Fitting a helical minibinder to a fungal tyrosinase-domain protein

A surface that mixes exposed nonpolar side chains with charged ones poses a double problem: a binder must cover the greasy parts while leaving each charge either a partner or access to water. The site considered here, on a tyrosinase copper-binding domain-containing protein from Pezizomycotina, is of this kind. The binder is a 65-residue miniprotein with three helices. All structures and binding outcomes described here come from a model that predicts structure, and none has been measured.

The target sequence is: MRFSLTTMVAALAAIPHATATLKDVDEWDILAGKALANQVLYQFTKPRYTDSECTPFNAAVRREWGSLTKQERKEYIDAVICLTKSPSKIDPALAPGARTRYDDFVAVHINQTLRIHTTGNFLTWHRYFTWAYEQALRNECGYTGYQPYWSWGKYVDDLLGSPIFDGSEYSMSGDGSYIPHDGPEVFEGVFLEPGNGGGCVTSGPFKNFTVNLGPLWVTLNVPGVEKQNGTGLDYNPRCLRRDINPDAARWTTVEEVVDLINNYRDISSFQDRLQGDFVNGYIGVHTGGHYTIGGDPAGDFYASPGDPAFFLHHAAIDRVFWTWQNLDPARRTFVVYGPTLLPGRGPSPNATLDDVQYFDVLAEAKTILSLFCKCREA

The starting binder sequence is: MELDDEEFQELYKALKEAAESGDHDKAAVVLASRAFARYLNKNSPDVRLTPKEREFAKLLVKLRR

The predicted pose of the binder on its target:
Amino acid sequence: MRFSLTTMVAALAAIPHATATLKDVDEWDILAGKALANQVLYQFTKPRYTDSECTPFNAAVRREWGSLTKQERKEYIDAVICLTKSPSKIDPALAPGARTRYDDFVAVHINQTLRIHTTGNFLTWHRYFTWAYEQALRNECGYTGYQPYWSWGKYVDDLLGSPIFDGSEYSMSGDGSYIPHDGPEVFEGVFLEPGNGGGCVTSGPFKNFTVNLGPLWVTLNVPGVEKQNGTGLDYNPRCLRRDINPDAARWTTVEEVVDLINNYRDISSFQDRLQGDFVNGYIGVHTGGHYTIGGDPAGDFYASPGDPAFFLHHAAIDRVFWTWQNLDPARRTFVVYGPTLLPGRGPSPNATLDDVQYFDVLAEAKTILSLFCKCREA
Amino acid sequence: MELDDEEFQELYKALKEAAESGDHDKAAVVLASRAFARYLNKNSPDVRLTPKEREFAKLLVKLRR
């Protein structure tokens, strides 16, 4: 394809009728612009690792939540609610508490928790999991966009005033009601200050949402939130509880994200920093985002997808990974590092590109290698 | 296509006007992205972006759909 400068300039020309601003663009977005440019060039020079039907011209583009119009946010929210009202497809003998299509996602995550955290599967499994959720919204619930992401650093100074958590009908709801409580222990000896929530969400589209699975890992120190016996896959209906947490949000600033992307150049150091260096009291952007939502189930290691904000968080995690990969795509496209089982739960082989990831009724099984052969902006 | 500095500035102005209009050809943004990567490889091989290059990157993110 040949395109002259004159042709590109002409194709960009339009009759002015609306204005956009660059005021909301942060340092992560600058790195993302460079990553986009590199990805496009890489795809034109390395086509054998891309789907032949997937080009830079037709790639899916995920958008930052605050950049969506109220109508676009409503379309996403309505699709999520549709999944919460659609019947489960997972075998009820495997997950008797999964009653809705939304619950299928929670059940699969619960069942695989020990293989998908602090392992070589972490980043790619959650990439594909978020894509499967996006496909369910689009194919089963009529959503016409792609999975939005929570760009944490834009909102760290005003979480409850943010378009994600302001409690309006165009948000992912707000905080839980206030219950006095102690802050969570994130890891042995690593504590956060509590937020000002702790109770049921009382505002926005998810105020009547029912959490059906878990809890298995209780981090919310309020009366009545107790670990479920067994596998966490039995029916345990309860309100969505949140504890929106400014102390956790400190780990998700633009500066933290930029430092991670620029200064951790191998998959091992990048992935370890992203997940958290808990022994040294560093919780990282991944853990920081989950505990910023807080509560039950967002703070639960196993059941966290039970809060719909999970998917905006993990789309952002995938965007961090996407940005990092595409700053050096020749070296970083096909990367894997880590064991296949959570350290401390026994020996396991290291993950390889040929390892297969299984998603039950959410998506077809794929190798780790095949998950890198996509031409979408995460 | 490899841009010289004048062509880079001309493309920057076109991207800025497209961002202000709210309507643009998606294919042109893809091609501008490729041209930007080639420009950066030639003119700014380290990780630091000049002020103009930073503004260009911001426009690409804003216009990418």

In the starting complex, binder helix 1 lies along target Leu5, Val9 and Leu12. Helix 2 covers a nonpolar surface that includes target Met8, Val40, Leu41, Phe44 and Phe57, while helix 3 runs past target Leu22, Glu27, Ile30 and Gly33. Each trial makes a substitution in the best binder so far, called the reference, and is judged against it.

Trial 1 makes p.His24Tyr in the loop between binder helices 1 and 2, where histidine only grazes target Ala11 and Leu12. The substitution is predicted to weaken binding greatly, and the starting design remains the reference. No reliable bound arrangement emerges. The larger ring may not suit this loop, although such faint original contacts explain little.

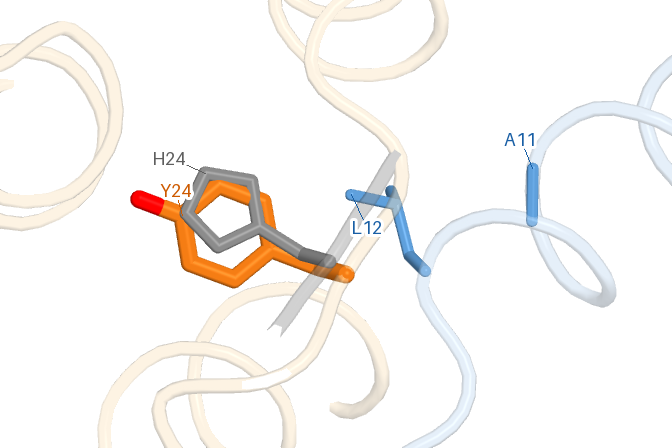
The p.His24Tyr site, with the old side chain in gray, the new one in orange, and target Ala11 and Leu12 in blue. Each close-up shows one of several predicted models, with close polar atoms joined by dashes; the description keeps to bonds found in a majority of the models.

Trial 2 introduces p.Ala19His near the end of helix 1, where alanine just reaches target Ala20. This is predicted to impair binding severely, and the reference is unchanged. The variant cannot be placed on the target with confidence, so there are no new contacts to account for the loss.

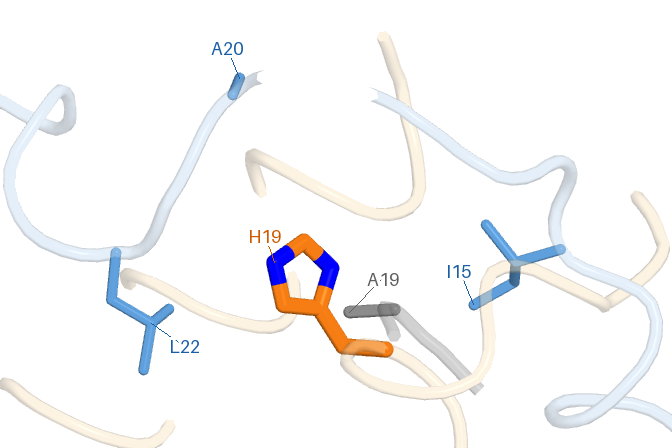
The p.Ala19His substitution beside target Ile15, Ala20 and Leu22.

Trial 3 tests p.Ser33Ala in helix 2, where serine rests against target Val40. The change is predicted to strengthen binding, and the variant becomes the reference. Alanine keeps the contact, and binder Val30 now meets target Val40 as well. Removing a hydroxyl from a nonpolar contact probably lowers the cost of shedding water, and alanine's preference for helices may also steady this segment.

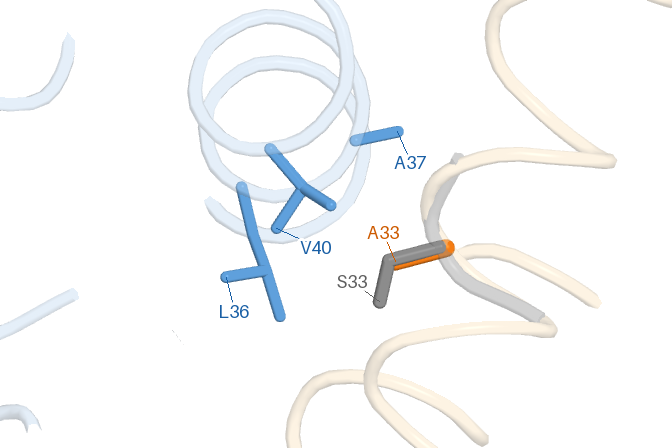
The p.Ser33Ala substitution with target Leu36, Ala37 and Val40.

Trial 4 places p.Gln9Asp in helix 1, at a glutamine with no persistent target contact. Predicted binding is essentially unchanged, so the substitution is not kept. Aspartate also stays clear of the target, which probably explains why a shorter, charged side chain matters little here.

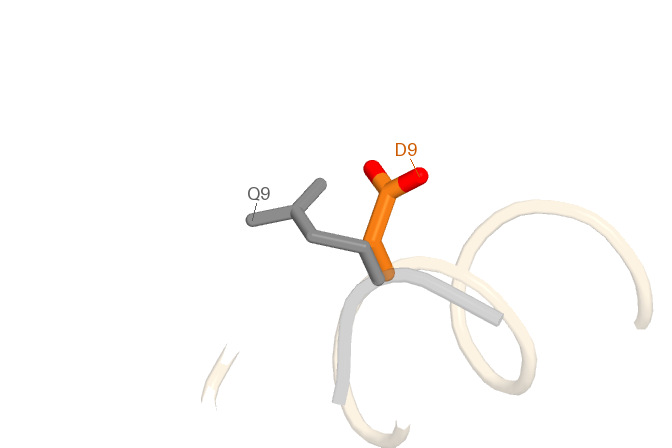
The p.Gln9Asp substitution, with no target residue near enough to be drawn.

In trial 5, p.Ala28Val alters a helix 2 residue that sits against target Ala11 and Leu12. It is predicted neither to improve nor to impair binding appreciably, and the reference stands. Valine retains only the Leu12 contact. Binder Val30 gains target Phe44, while binder Glu7 and Glu10 lose target Leu5 and binder Ala14 loses target Val9. The extra bulk seems to redistribute packing without net benefit.

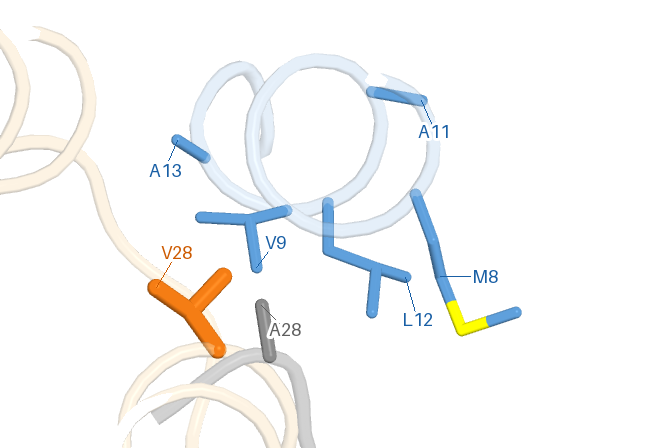
The p.Ala28Val substitution among target Met8, Val9, Ala11, Leu12 and Ala13.

Trial 6 makes p.Pro45Leu in the loop between helices 2 and 3, where proline brushes target Lys34. The replacement is predicted to weaken binding sharply and is dropped. No dependable complex is obtained. Because proline restricts the backbone, it may matter more for shaping the loop and positioning the helices than for touching the target.

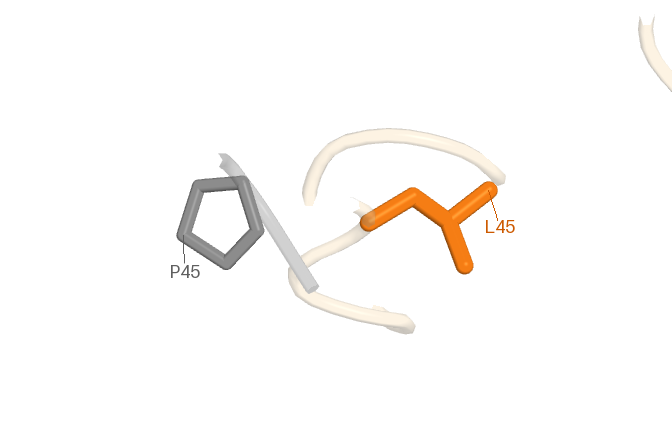
The p.Pro45Leu variant laid onto the reference pose, with no target residue close enough to show.

Trial 7 examines p.Leu31Trp in helix 2, where leucine nestles among target Phe3, Met8 and Phe57. Binding is predicted to stay about the same, and leucine is retained. Tryptophan keeps those partners and adds target Phe44, and binder Leu11 gains target Met8. However, binder Arg34 loses target Leu41, and binder Lys62 loses target Leu22. This patch apparently has room for a large ring, with the gains perhaps offset by the losses.

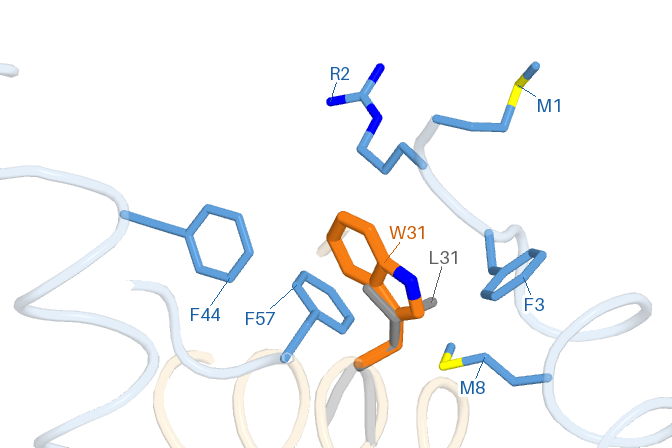
The p.Leu31Trp substitution with target residues including Phe3, Met8, Phe44 and Phe57.

Trial 8 introduces p.Arg34Phe in helix 2, where arginine lies across target Leu41 and Phe44. The substitution is predicted to impair binding greatly and is discarded. The model finds no convincing placement for the variant. Arginine may suit this position because its flexible hydrocarbon stem can cover nonpolar groups while its charged tip stays in water, which a rigid phenyl ring cannot imitate.

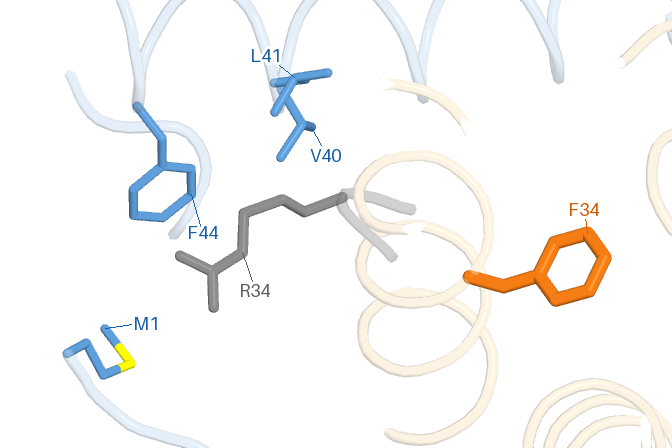
The p.Arg34Phe variant superimposed on the reference pose, with target Met1, Val40, Leu41 and Phe44.

Trial 9 makes p.Glu20Asp in helix 1, where glutamate has only a glancing contact with target Ala18. There is little difference in predicted binding, and the reference is kept. Aspartate skims target Thr19 and Ala20 instead. Shortening a peripheral side chain while preserving its charge probably disturbs little.

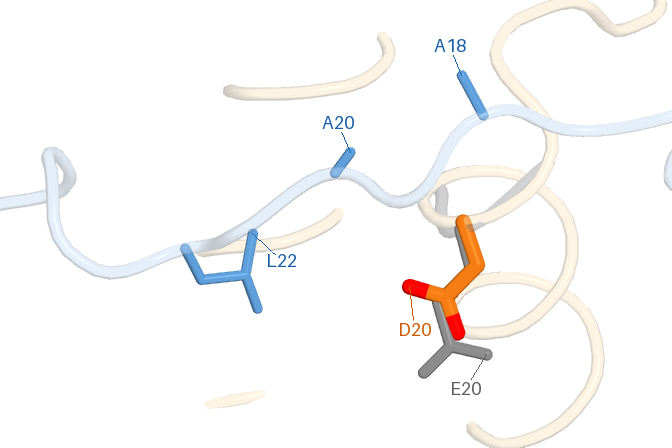
The p.Glu20Asp substitution near target Ala18, Ala20 and Leu22.

In trial 10, p.Leu15Gln replaces a helix 1 leucine that presses against target Leu12. This is predicted to weaken binding by a large margin, so leucine stays. The variant has no well-defined position on the target. A polar amide is probably a poor partner for target Leu12, and it may also loosen the binder's own hydrophobic packing.

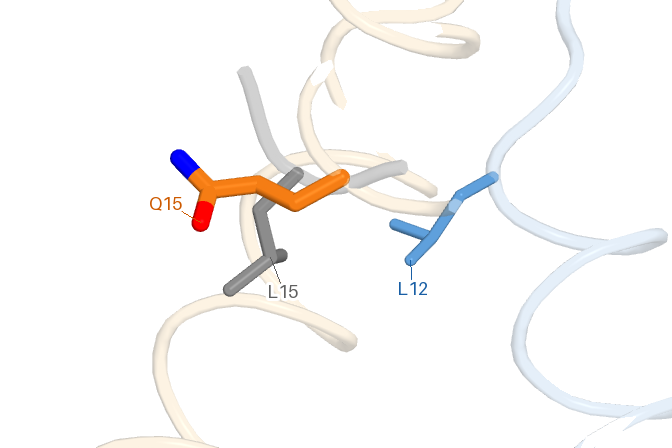
The p.Leu15Gln variant overlaid on the reference pose, beside target Leu12.

Trial 11 tests p.Glu10Ile in helix 1, where the reference's glutamate contacts target Leu5. The change is predicted to impair binding and is not adopted. Isoleucine meets the same leucine, so the contacts do not explain the result. Its branching near the backbone may suit the helix less well.

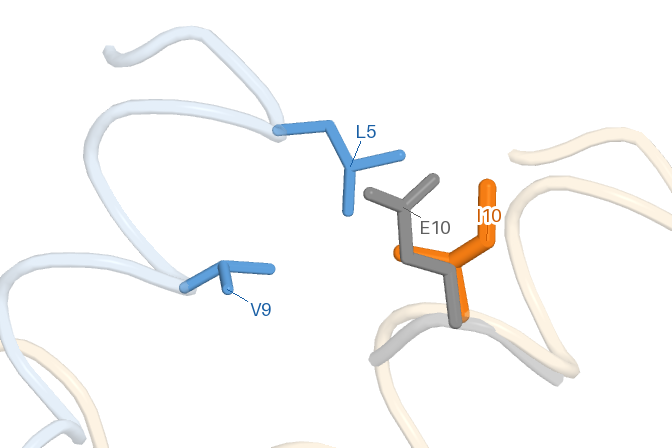
The p.Glu10Ile substitution with target Leu5 and Val9.

Trial 12 places p.Ala57Leu in helix 3, where alanine fits against target Ile30 and Gly33. It is predicted to weaken binding severely, and the reference stands. Leucine keeps both contacts and reaches target Lys34, and binder Lys62 forms a salt bridge with target Asp24. Meanwhile, packing is lost between binder Phe36 and target Ala37, and between binder Arg54 and target Ile30. Glycine lets a neighboring helix approach closely, so a bulky residue opposite it probably wedges the surfaces apart.

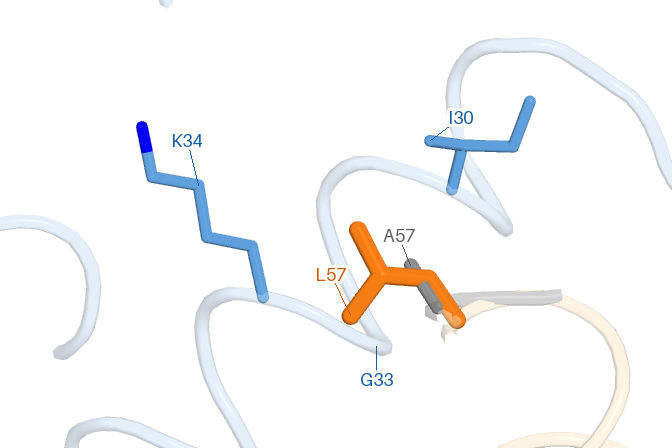
The p.Ala57Leu substitution facing target Ile30, Gly33 and Lys34.

Trial 13 makes p.Val29Leu in helix 2, where valine lightly touches target Leu12. The substitution is predicted to impair binding greatly and is set aside. No trustworthy bound structure results. The slight original contact offers no clear explanation, although the longer side chain might disrupt packing within the binder.

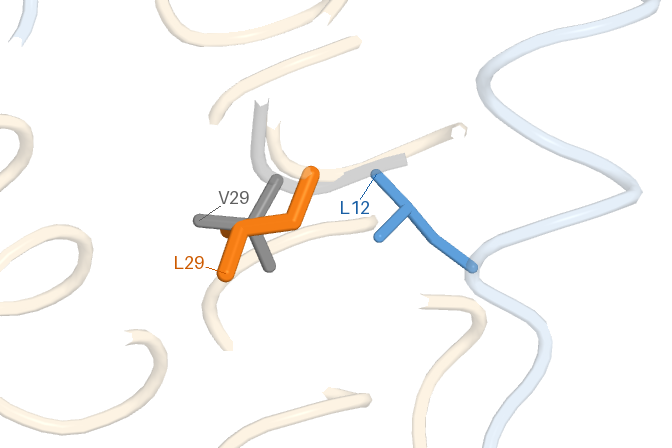
The p.Val29Leu substitution next to target Leu12.

Trial 14 applies p.Ala19His again, now in the reference carrying p.Ser33Ala, where binder Ala19 in helix 1 grazes target Ala20 and Leu22. Here it is predicted to improve binding, and the variant becomes the reference. Histidine settles against both residues and forms a hydrogen bond to the backbone of target Thr21. Binder Lys62 gives up its own bond to that backbone and pairs with target Asp24, binder Lys58 gains target Leu22, and binder Leu31 loses target Phe57. The imidazole ring probably suits this target loop by offering both a packing face and a polar nitrogen. Only p.Ser33Ala separates this variant from that of trial 2, so the effect appears to depend on background. The contacts do not show why, and variability in the prediction may contribute.

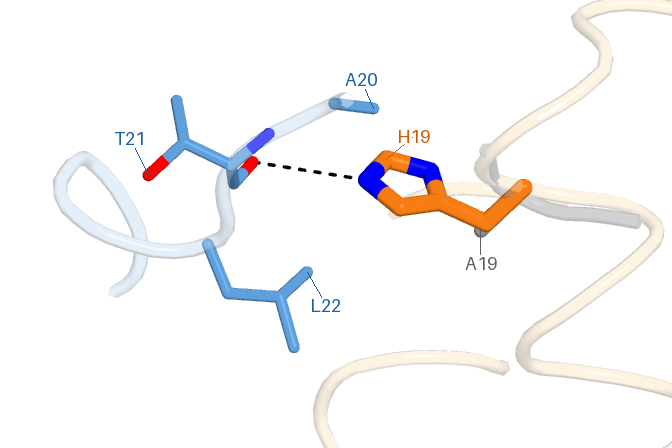
The p.Ala19His substitution with target Ala20, Thr21 and Leu22.

The best design overall is p.Ala19His/p.Ser33Ala. Together these substitutions are predicted to strengthen binding greatly over the starting design, and the interface is modelled with confidence.

Its sequence is: MELDDEEFQELYKALKEAHESGDHDKAAVVLAARAFARYLNKNSPDVRLTPKEREFAKLLVKLRR

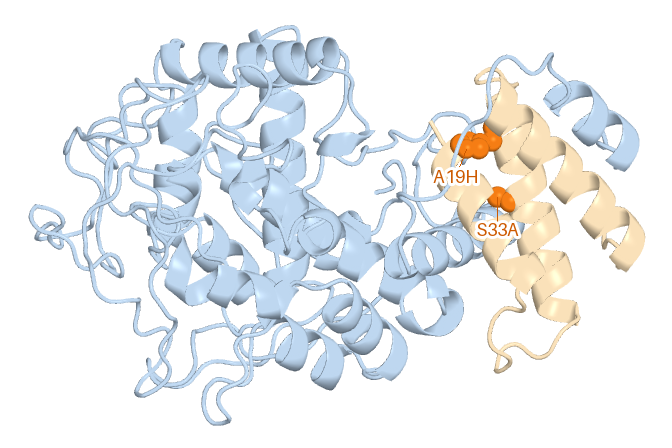
The whole final complex, with the target in pale blue, the binder in pale orange, and binder His19 and Ala33 as orange spheres.

For this target, the predictions favor closely fitted nonpolar packing with polar contacts at its edges. On the binder, that means Leu15 against target Leu12, small Ala33 against target Val40, and small Ala57 opposite target Gly33. Binder position 31 accepts leucine or tryptophan over target Phe3 and Met8, while arginine is preferred to phenylalanine at position 34. With Ala33 present, binder His19 is favored against the target loop from Ala20 to Leu22. Modelled salt bridges join binder Arg54, Lys62 and Arg64 to target Glu27, Asp24 and Glu377, respectively, although no trial tests them directly.

The predictions also favor keeping binder Glu10, His24, Val29 and Pro45 over the replacements tried. They argue against a polar amide at binder position 15, against added bulk at position 57, and against assuming that a more hydrophobic side chain will help simply because its target neighbor is nonpolar.